Shaping a nanobody against an HPt domain

How does a binder grip a surface where greasy and charged side chains lie side by side? The HPt domain-containing protein from Monoglobus pectinilyticus offers a largely helical site, with leucines, valines and a phenylalanine among lysines, an arginine and acidic residues. Covering nonpolar atoms is generally favorable, while covering a charge without a partner is costly. Every structure and effect here comes from a predictive model, and no binding has been measured.

Target sequence: MTIIEFWDELGIDKDEVSARFVGNMDLAAKCTMKYIDDNTFNELQTAMAEQNYSGIEIAAHTLKGVAGNLGFSEIQKIGQRMVDNVRANIYDSLDEDFEKLKIEQKKVCELAKQL

Starting nanobody (VHH): EVQLVESGGGLVQPGGSLRLSCAASGRPGIPLVAGWFRQAPGQEREFVALINLIFDVPDYSDSAKGRFTISRDNAKNTVYLQMNSLKPEDTGVYFCAAVFMGRRVRLYWGQGTQVTVSS

This is the structural model for those sequences.
Amino acid sequence: MTIIEFWDELGIDKDEVSARFVGNMDLAAKCTMKYIDDNTFNELQTAMAEQNYSGIEIAAHTLKGVAGNLGFSEIQKIGQRMVDNVRANIYDSLDEDFEKLKIEQKKVCELAKQL
Amino acid sequence: EVQLVESGGGLVQPGGSLRLSCAASGRPGIPLVAGWFRQAPGQEREFVALINLIFDVPDYSDSAKGRFTISRDNAKNTVYLQMNSLKPEDTGVYFCAAVFMGRRVRLYWGQGTQVTVSS
């Protein structure tokens, strides 16, 4: 599976993400594969389990940045919402957001394994 | 508001070395990707090296592999290109490129620095 086919399968805006890698498709593919092993999602999961709100903010903020670089718009959106909520001391939607995030993370990572 | 400033170009003999630097000024946001392209007279701008700054993953053109190394200084918002075993074919203007996420994702280009490899 090429990186172009991967973006097509996920409905990612190819032109937008290609520009983020200055047109370098090999770099985009390498980074997408690196995302599978990136520890940020596990750090967020740990922070959620511990109700460590400072840790949730830090990990969600990092995850939105990583996801944004790779074009994972839904992960980026959910991560941003979690950051905004923690900063506002609003914690009641974090579990729901994290469940949505797990679904999106699994979808992206399973497909990225086919690169 | 945001500017990329290249330095380190110059005249060098074949087999010599140069180290290019690219520093961002202003407040461009989170750095995502940075690297170098070059342009010889009468040719199109060509890829030399890029690094993803999230994962620290580099990629090199075939002509750069084994001779050039891209790296970054985490504290200084600066990207380097170490160029070894330089050849006359490496002559050209080297442009820094960098992608940042601020309020939106933007690609910036520097003004270029001249590299001349000649006897």
């Amino acid at each position: 599976m090429t990186i172009i086919e991967f973006w097509d399968e996920l409905g990612i805006d190819k032109d937008e993400v290609s520009a983020r890698f200055v047109g370098n498709m090999d770099l985009a593919a390498k980074c997408t594969m690196k995302y599978i092993d990136d520890n940020t999602f596990n750090e967020l999961q740990t922070a959620m389990a511990e109700q460590n709100y400072s840790g949730i903010e830090i990990a969600a903020h990092t995850l939105k940045g990583v996801a944004g670089n790779l074009g994972f718009s839904e992960i980026q959106k959910i991560g941003q919402r979690m950051v905004d909520n923690v900063r506002a001391n609003i914690y009641d939607s974090l579990d729901e957001d994290f469940e949505k995030l797990k679904i999106e993370q699994k979808k992206v990572c399973e497909l990225a394994k086919q690169l | 508001e945001v500017q990329l400033v290249e330095s380190g170009g110059g005249l060098v003999q074949p087999g010599g070395s140069l180290r290019l630097s690219c520093a961002a000024s202003g407040r461009p946001g989170i750095p995502l990707v940075a690297g170098w392209f070059r342009q010889a007279p009468g040719q199109e701008r060509e890829f030399v090296a890029l690094i993803n700054l999230i994962f620290d993953v580099p990629d090199y053109s075939d002509s750069a592999k084994g001779r050039f190394t891209i790296s970054r200084d985490n504290a200084k918002n600066t990207v380097y290109l170490q160029m070894n075993s330089l050849k006359p074919e490496d002559t050209g203007v080297y442009f820094c490129a960098a992608v940042f996420m601020g309020r939106r994702v933007r690609l910036y280009w520097g003004q270029g620095t001249q590299v001349t490899v000649s006897s």

Numbering is sequential along each chain, with no antibody scheme applied. Mutations are always in the binder, and each round builds on the current lead, initially the starting nanobody.

Round 1. Problem: What follows from mutating Val105 to Ile in CDR3? Solution: The variant underperforms in silico and is dropped. Both side chains rest against the target's Arg20, so the extra carbon finds no new partner. The contacts do not explain the decline.

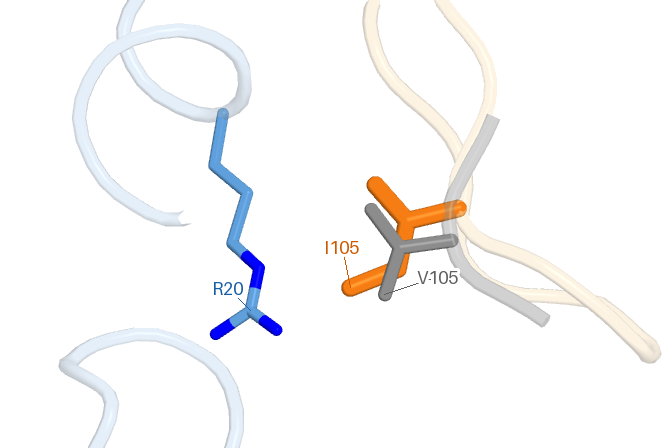
Val105 to Ile beside Arg20, with the old side chain gray, the new one orange and target residues blue. Dashes in these pictures mark polar contacts in a single prediction; the text counts only contacts that most of the models share.

Round 2. Problem: How does CDR2 respond to Pro58 to Thr? Solution: Predicted binding is improved, and this becomes the current lead. Proline only grazes the target's Leu27 and Lys30, whereas threonine hydrogen-bonds to Lys30 through its backbone. Binder Val33 gains contact with Leu27, while binder Leu32 and Asn52 let go of the target's Asn69. Removing the rigid proline ring may let the backbone settle more comfortably.

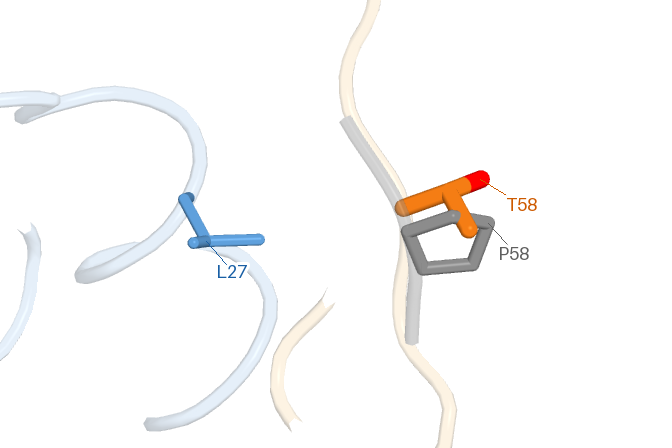
Pro58 to Thr, with the target's Leu27.

Round 3. Problem: What about Ile30 to Thr in CDR1, with Arg104 to Thr and Val105 to Ile in CDR3? Solution: Predicted binding is essentially unchanged, and the lead stays. Positions 30 and 104 have no lasting contact before or after, and 105 remains against the target's Arg20. Binder Leu32 and Asn52 recover the target's Asn69 as binder Val33 leaves Leu27, an exchange with no net benefit.

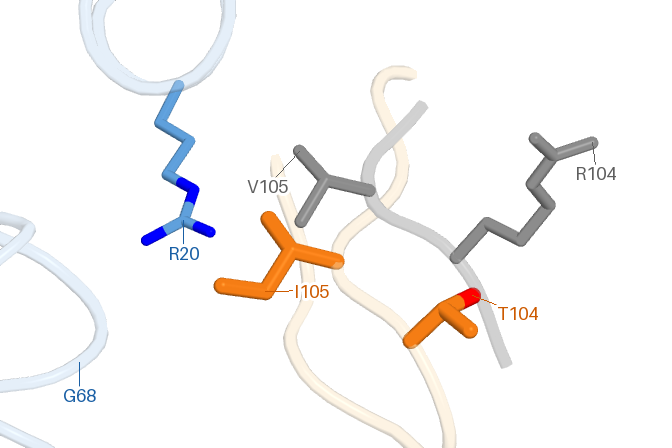
Val105 to Ile and Arg104 to Thr, with the target's Arg20 and Gly68.

Round 4. Problem: What comes of Met101 to Glu, Gly102 to Ser and Val105 to Ile, all in CDR3? Solution: This design outperforms the lead in silico, and all three mutations carry forward. Met101 has no steady partner, but glutamate brushes the target's Arg20 and Asn69. Position 102 stays out of contact, and 105 stays on Arg20. An acid near arginine could help, though no single mutation can claim the gain.

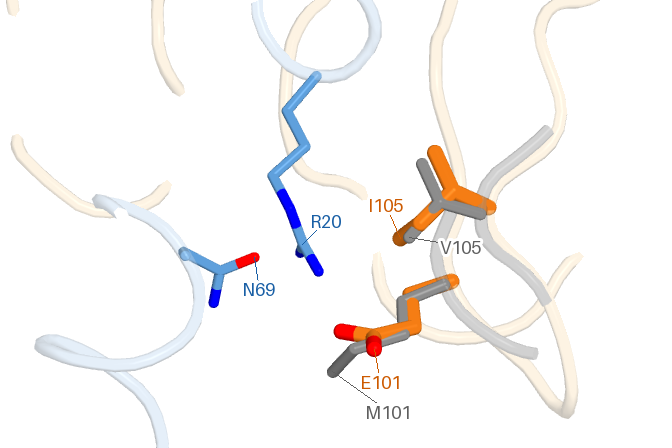
Val105 to Ile and Met101 to Glu, with the target's Arg20 and Asn69.

Round 5. Problem: What if Thr58 to Ala in CDR2 joins Glu101 to Gln and Ile105 to Val in CDR3? Solution: The variant ranks about level, leaving the lead in place. Alanine preserves the backbone hydrogen bond to the target's Lys30, so that bond needs no threonine hydroxyl. Glutamine loses the faint glutamate contacts, and valine still meets Arg20. Binder Leu50 and Val57 release the target's Leu27 and Cys31, respectively. Neither Glu101 nor Ile105 appears indispensable.

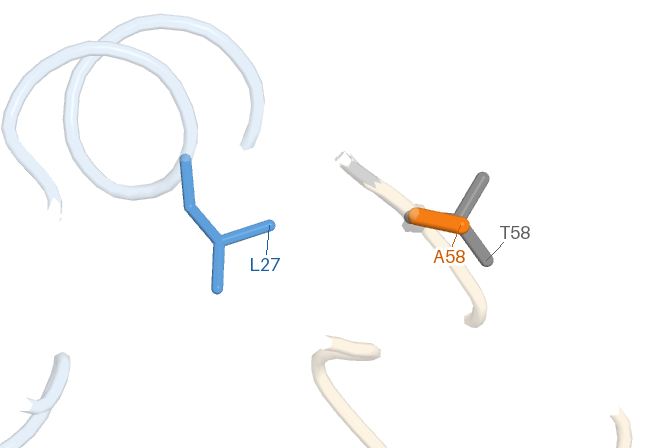
Thr58 to Ala, with the target's Leu27.

Round 6. Problem: How do Asn52 to Arg and Phe55 to Asn in CDR2 fare with Glu101 to Arg in CDR3? Solution: Predicted binding is sharply reduced, and the variant is discarded. No reliable complex emerges. In the lead, Asn52 lies against the target's Leu27 and Cys31, and Phe55 covers Cys31, Lys34, Val66 and Leu70. Bringing charge to this patch, removing the ring and placing a positive residue near Arg20 could each contribute.

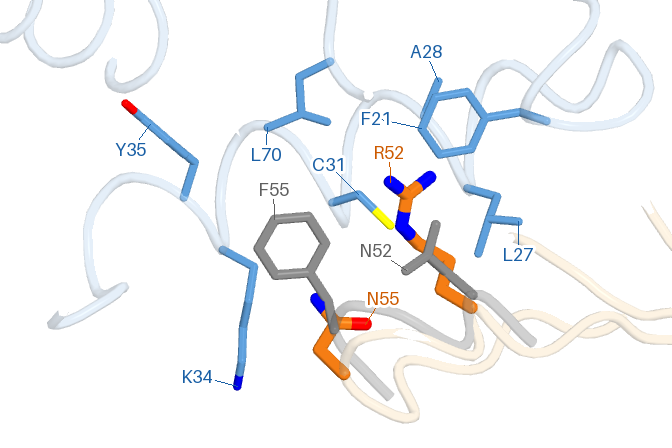
Asn52 to Arg and Phe55 to Asn, overlaid on the earlier design's pose, with target residues including Phe21, Leu27, Cys31 and Leu70.

Round 7. Problem: Where do Leu50 to Lys and Thr58 to Ile in CDR2, plus Glu101 to Val in CDR3, take the design? Solution: It ranks far worse and is set aside. The model cannot place it with confidence. Leu50 normally nestles against the target's Val22, Asn24 and Leu27, where a lysine charge would probably be poorly solvated. Changes at Thr58, beside the target's Lys30, and Glu101, near Arg20, may share the blame.

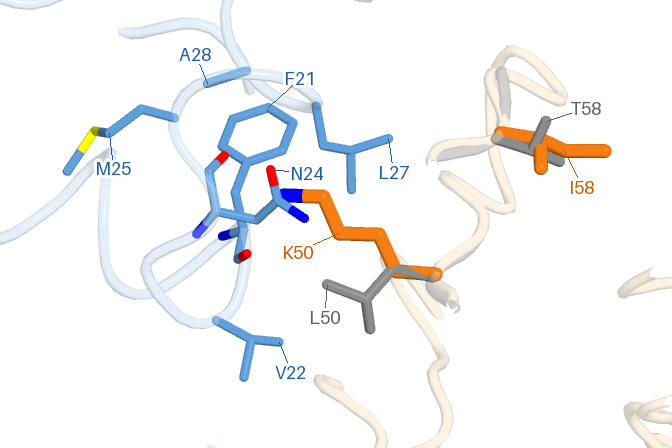
Leu50 to Lys and Thr58 to Ile, overlaid on the earlier design's pose, with target residues including Val22, Asn24 and Leu27.

Round 8. Problem: What results from Phe55 to Glu in CDR2, with Val99 to Asp and Leu107 to Trp in CDR3? Solution: This is expected to be a much weaker binder, so the lead stands. Its placement is uncertain. One acid replaces the ring covering the target's Val66 and Leu70, another replaces a valine skimming Ala19, Arg20 and Val22, and a bulky indole replaces the leucine on Val22. Buried charge and crowding are both plausible causes.

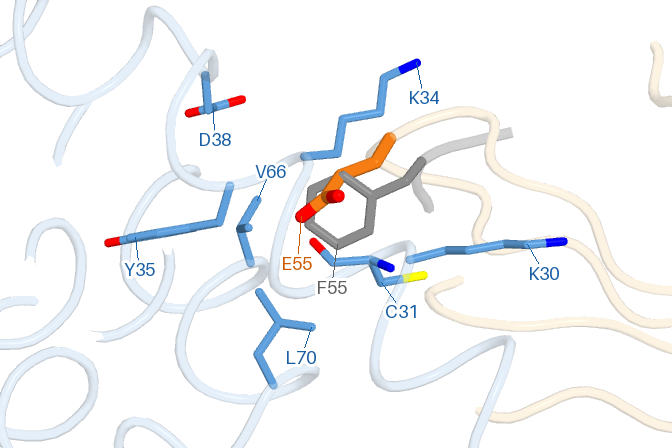
Phe55 to Glu, with target residues including Cys31, Lys34, Val66 and Leu70.

Round 9. Problem: What does Asp59 to Val do in CDR2? Solution: Predicted binding holds steady, and the lead is retained. Aspartate forms a salt bridge with the target's Lys30, hydrogen-bonds to Asn24 and touches Leu27, but sits near the like charge of Asp26. Valine simply lies against Asp26, Leu27 and Lys30, and binder Thr58 loses its backbone hydrogen bond. Relief from repulsion and new packing may offset the missing bonds.

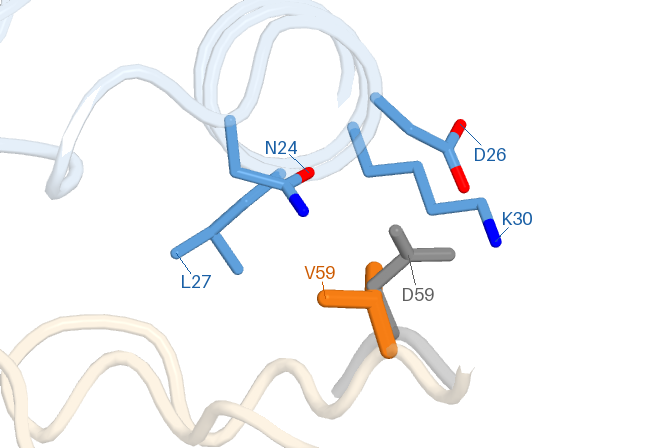
Asp59 to Val, with the target's Asn24, Asp26, Leu27 and Lys30.

Round 10. Problem: And Val57 to Tyr, also in CDR2? Solution: The variant underperforms badly in silico and goes no further. Valine fits against the target's Lys30, Cys31 and Lys34, but with tyrosine no dependable binding geometry appears. This mutation stands alone, so the loss belongs to position 57. The likely reason is that a space suited to a compact side chain cannot hold a phenol ring.

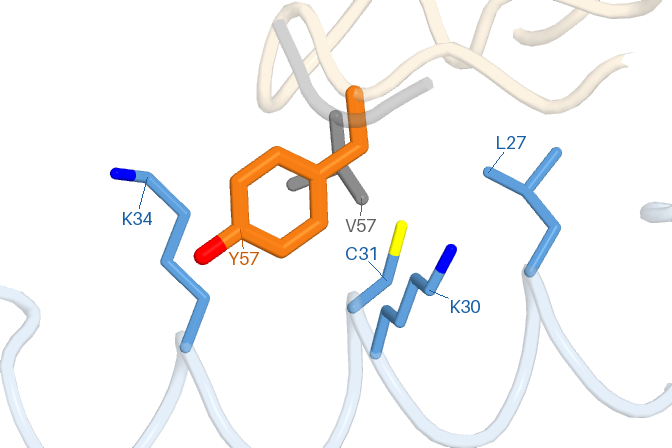
Val57 to Tyr, with the target's Leu27, Lys30, Cys31 and Lys34.

Round 11. Problem: How do Asn52 to Ile and Val57 to Ile in CDR2 combine with Leu107 to Arg in CDR3? Solution: They rank far worse, and none is kept. Ile52 adds the target's Phe21 to Leu27 and Cys31, Ile57 trades Cys31 for Leu27, and Arg107 exchanges contact with Val22 for a hydrogen bond to the Ala19 backbone. The nanobody shifts, reaching the target's His61 and Gly65 while binder Val33 leaves Phe21 and Leu27. The larger side chains may disturb the overall fit.

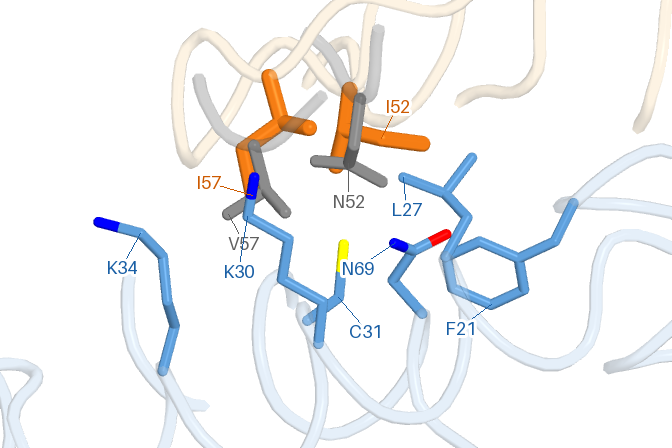
Val57 to Ile and Asn52 to Ile, with target residues including Phe21, Leu27, Cys31 and Lys34.

Round 12. Problem: What is the effect of Asp59 to Ser in CDR2? Solution: The ranking hardly moves, so Asp59 stays. Serine gives up the salt bridge to the target's Lys30 but hydrogen-bonds to both Asn24 and Asp26 and still touches Leu27. As with valine, losing an attraction alongside a repulsion seems to leave the balance even.

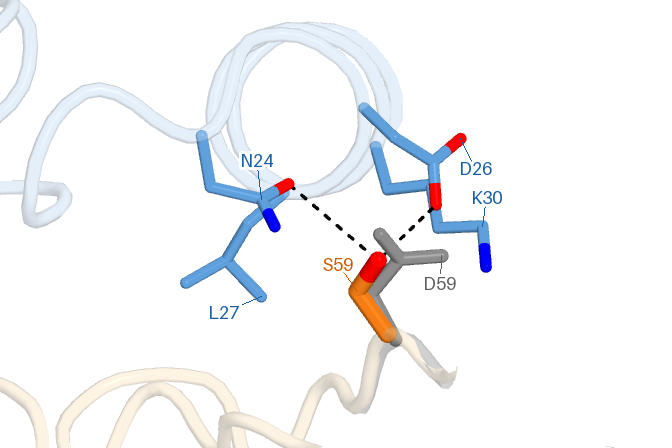
Asp59 to Ser, with the target's Asn24, Asp26, Leu27 and Lys30.

Round 13. Problem: How does Asn52 to Met play out in CDR2? Solution: Predicted binding is effectively unchanged, and the lead remains. Methionine keeps the target's Leu27 and Cys31 and extends to Phe21, a chemically compatible neighbor. Binder Leu32 gains Arg20, but binder Phe55 swaps Leu70 for Asp38, and binder Glu101 approaches the target's similarly charged Glu16. These changes may cancel.

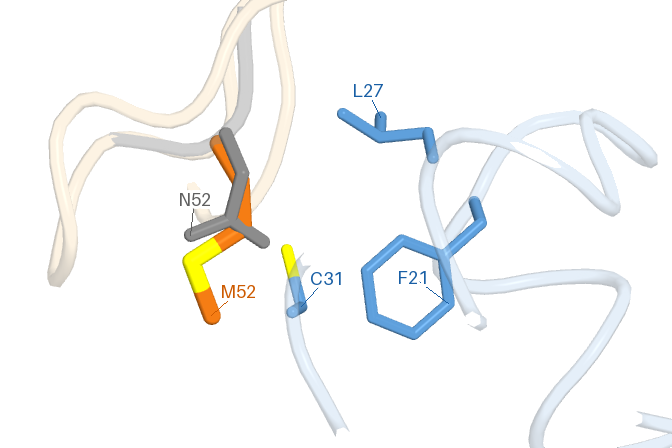
Asn52 to Met, with the target's Phe21, Leu27 and Cys31.

Round 14. Problem: What happens with Asn52 to Val and Val57 to Arg in CDR2, plus Leu107 to Ile in CDR3? Solution: A much weaker binder is expected, and it is dropped. The modelled complex is too uncertain to interpret. Arginine brings length and positive charge to valine's place between the target's Lys30 and Lys34, making it a natural suspect. Branching at 52, beside Leu27 and Cys31, or at 107, beside Val22, could also matter.

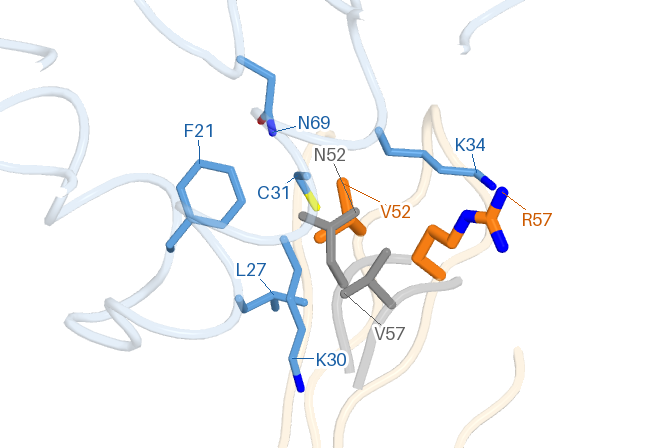
Asn52 to Val and Val57 to Arg, with target residues including Leu27, Lys30, Cys31 and Lys34.

Round 15. Problem: How does CDR2 take Leu50 to Gln, Phe55 to Val and Asp59 to Ser together? Solution: Predicted binding falls steeply, leaving the lead intact. Gln50 hydrogen-bonds to the target's Asn24 and Phe21 backbone but loses Val22, as does binder framework residue Phe37. Val55 gains a backbone hydrogen bond to Lys34 yet no longer reaches Leu70. Ser59 behaves as it does alone, where it is neutral, so lost nonpolar coverage at 50, 55 or both is the likelier cause.

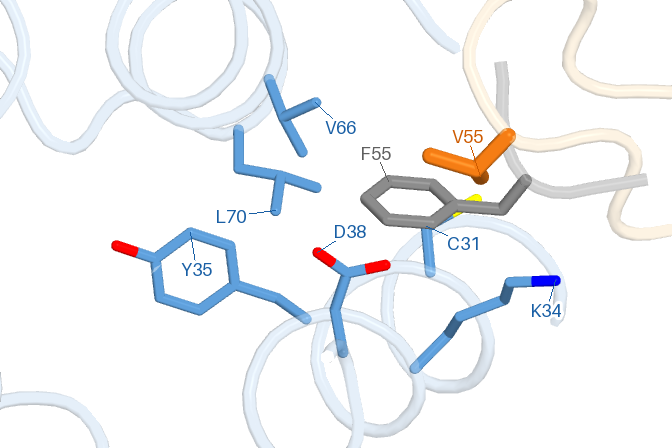
Phe55 to Val, with target residues including Cys31, Lys34, Val66 and Leu70.

Round 16. Problem: What do Pro28 to Gly and Val33 to Ala in CDR1 bring, alongside Arg104 to Thr in CDR3? Solution: The variant ranks better and becomes the current lead with all three. Positions 28 and 104 lack steady contacts either way. Val33 rests on the target's Phe21 and Leu27, whereas alanine just skims Arg20 and Val22. Binder Leu32 gains Arg20, Ile54 gains Asn69, Phe55 trades packing against Lys34 for a backbone hydrogen bond, and Leu107 leaves Val22. A smaller, more flexible CDR1 may ease the fit, but the contributions cannot be separated.

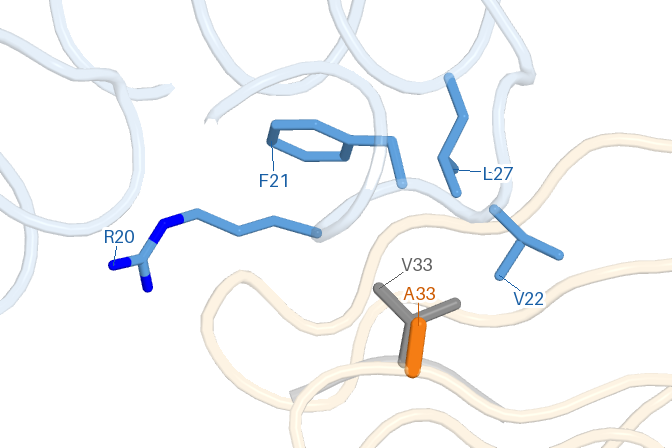
Val33 to Ala, with the target's Arg20, Phe21, Val22 and Leu27.

Round 17. Problem: What follows Leu32 to Ile in CDR1, with Asn52 to Phe and Asp59 to Phe in CDR2? Solution: The design underperforms heavily in silico and is not kept. Ile32 stays on the target's Arg20. Phe52 adds Leu70 to Phe21, Leu27 and Cys31, while Phe59 lies against Asn24 and Asp26 without aspartate's polar bonds. Binder Phe55 loses Cys31 and its hydrogen bond to Lys34, and binder Val57 loses Leu27. The new rings may displace well-fitted neighbors.

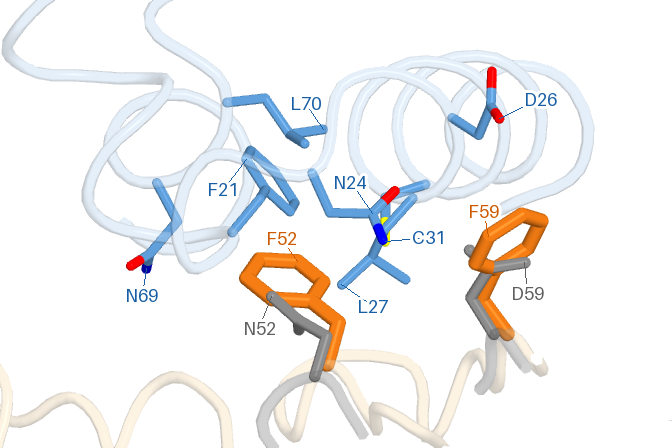
Asn52 to Phe and Asp59 to Phe, with target residues including Phe21, Asn24, Asp26 and Leu70.

Round 18. Problem: How do Leu50 to Phe, Asn52 to Leu and Asp59 to Asn fare in CDR2? Solution: Predicted binding is greatly reduced, and the lead continues. The model finds no convincing arrangement. All three original residues touch the target's Leu27, so enlarging 50 while reshaping 52 may crowd it. Asparagine at 59 forfeits the Lys30 salt bridge, a less likely cause given the results with valine and serine.

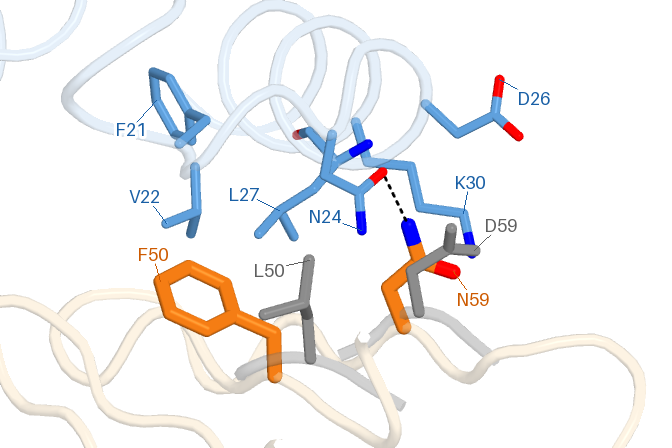
Asp59 to Asn and Leu50 to Phe, with target residues including Val22, Asn24, Leu27 and Lys30.

Round 19. Problem: What about Leu32 to Trp in CDR1, with Asn52 to Met and Phe55 to Trp in CDR2? Solution: This ranks far worse and is discarded. Trp32 leaves the target's Arg20 to hydrogen-bond with Asn69, and Met52 keeps asparagine's partners. Trp55 reaches Tyr35 and hydrogen-bonds to Asp38 but gives up Asn69 and Leu70. Binder Ile54 loses Asn69, and binder Glu101 loses the lead's salt bridge with Arg20. Since Met52 alone is neutral in an earlier lead, tryptophan bulk is the likelier problem.

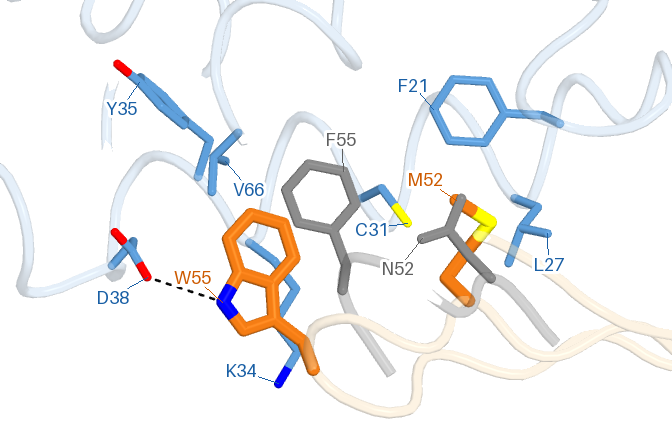
Phe55 to Trp and Asn52 to Met, with target residues including Phe21, Cys31, Tyr35 and Asp38.

The best design overall comes from round 16. It carries Pro28 to Gly, Val33 to Ala, Pro58 to Thr, Met101 to Glu, Gly102 to Ser, Arg104 to Thr and Val105 to Ile. It ranks far better than the start, with a confidently predicted interface.

Final nanobody: EVQLVESGGGLVQPGGSLRLSCAASGRGGIPLAAGWFRQAPGQEREFVALINLIFDVTDYSDSAKGRFTISRDNAKNTVYLQMNSLKPEDTGVYFCAAVFESRTIRLYWGQGTQVTVSS

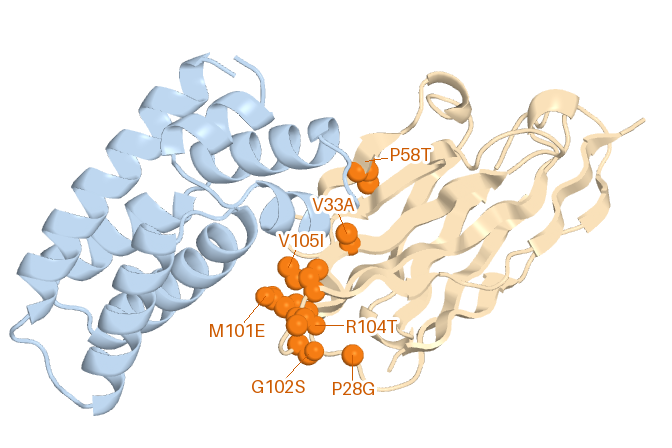
The final complex, with the target pale blue, the binder pale orange and side chains that differ from the start as orange spheres.

What does this target want from a binder? The predictions favor a closely fitted, mostly nonpolar CDR2. Leu50 covers the target's Val22, Asn24 and Leu27, helped at Val22 by framework Phe37. Asn52 lies against Phe21, Leu27 and Cys31, where flexible methionine is also tolerated. Ile54 meets Asn69, Phe55 spans Cys31, Val66, Asn69 and Leu70, and compact Val57 fits beside Lys30 and Lys34. Every variant altering 50 or 55 ranks far worse, though always with other mutations present.

Around this core, the predictions favor threonine over proline at 58 and accept aspartate, serine or valine at 59. They favor the combinations that bring a small residue to 33 and surround the target's Arg20 with binder Leu32, Glu101 and Ile105, although Ile105 alone is unhelpful in the starting design. They argue against tyrosine at 57 and, less directly, against new charges or larger rings in the nonpolar core, or trading its coverage for extra hydrogen bonds.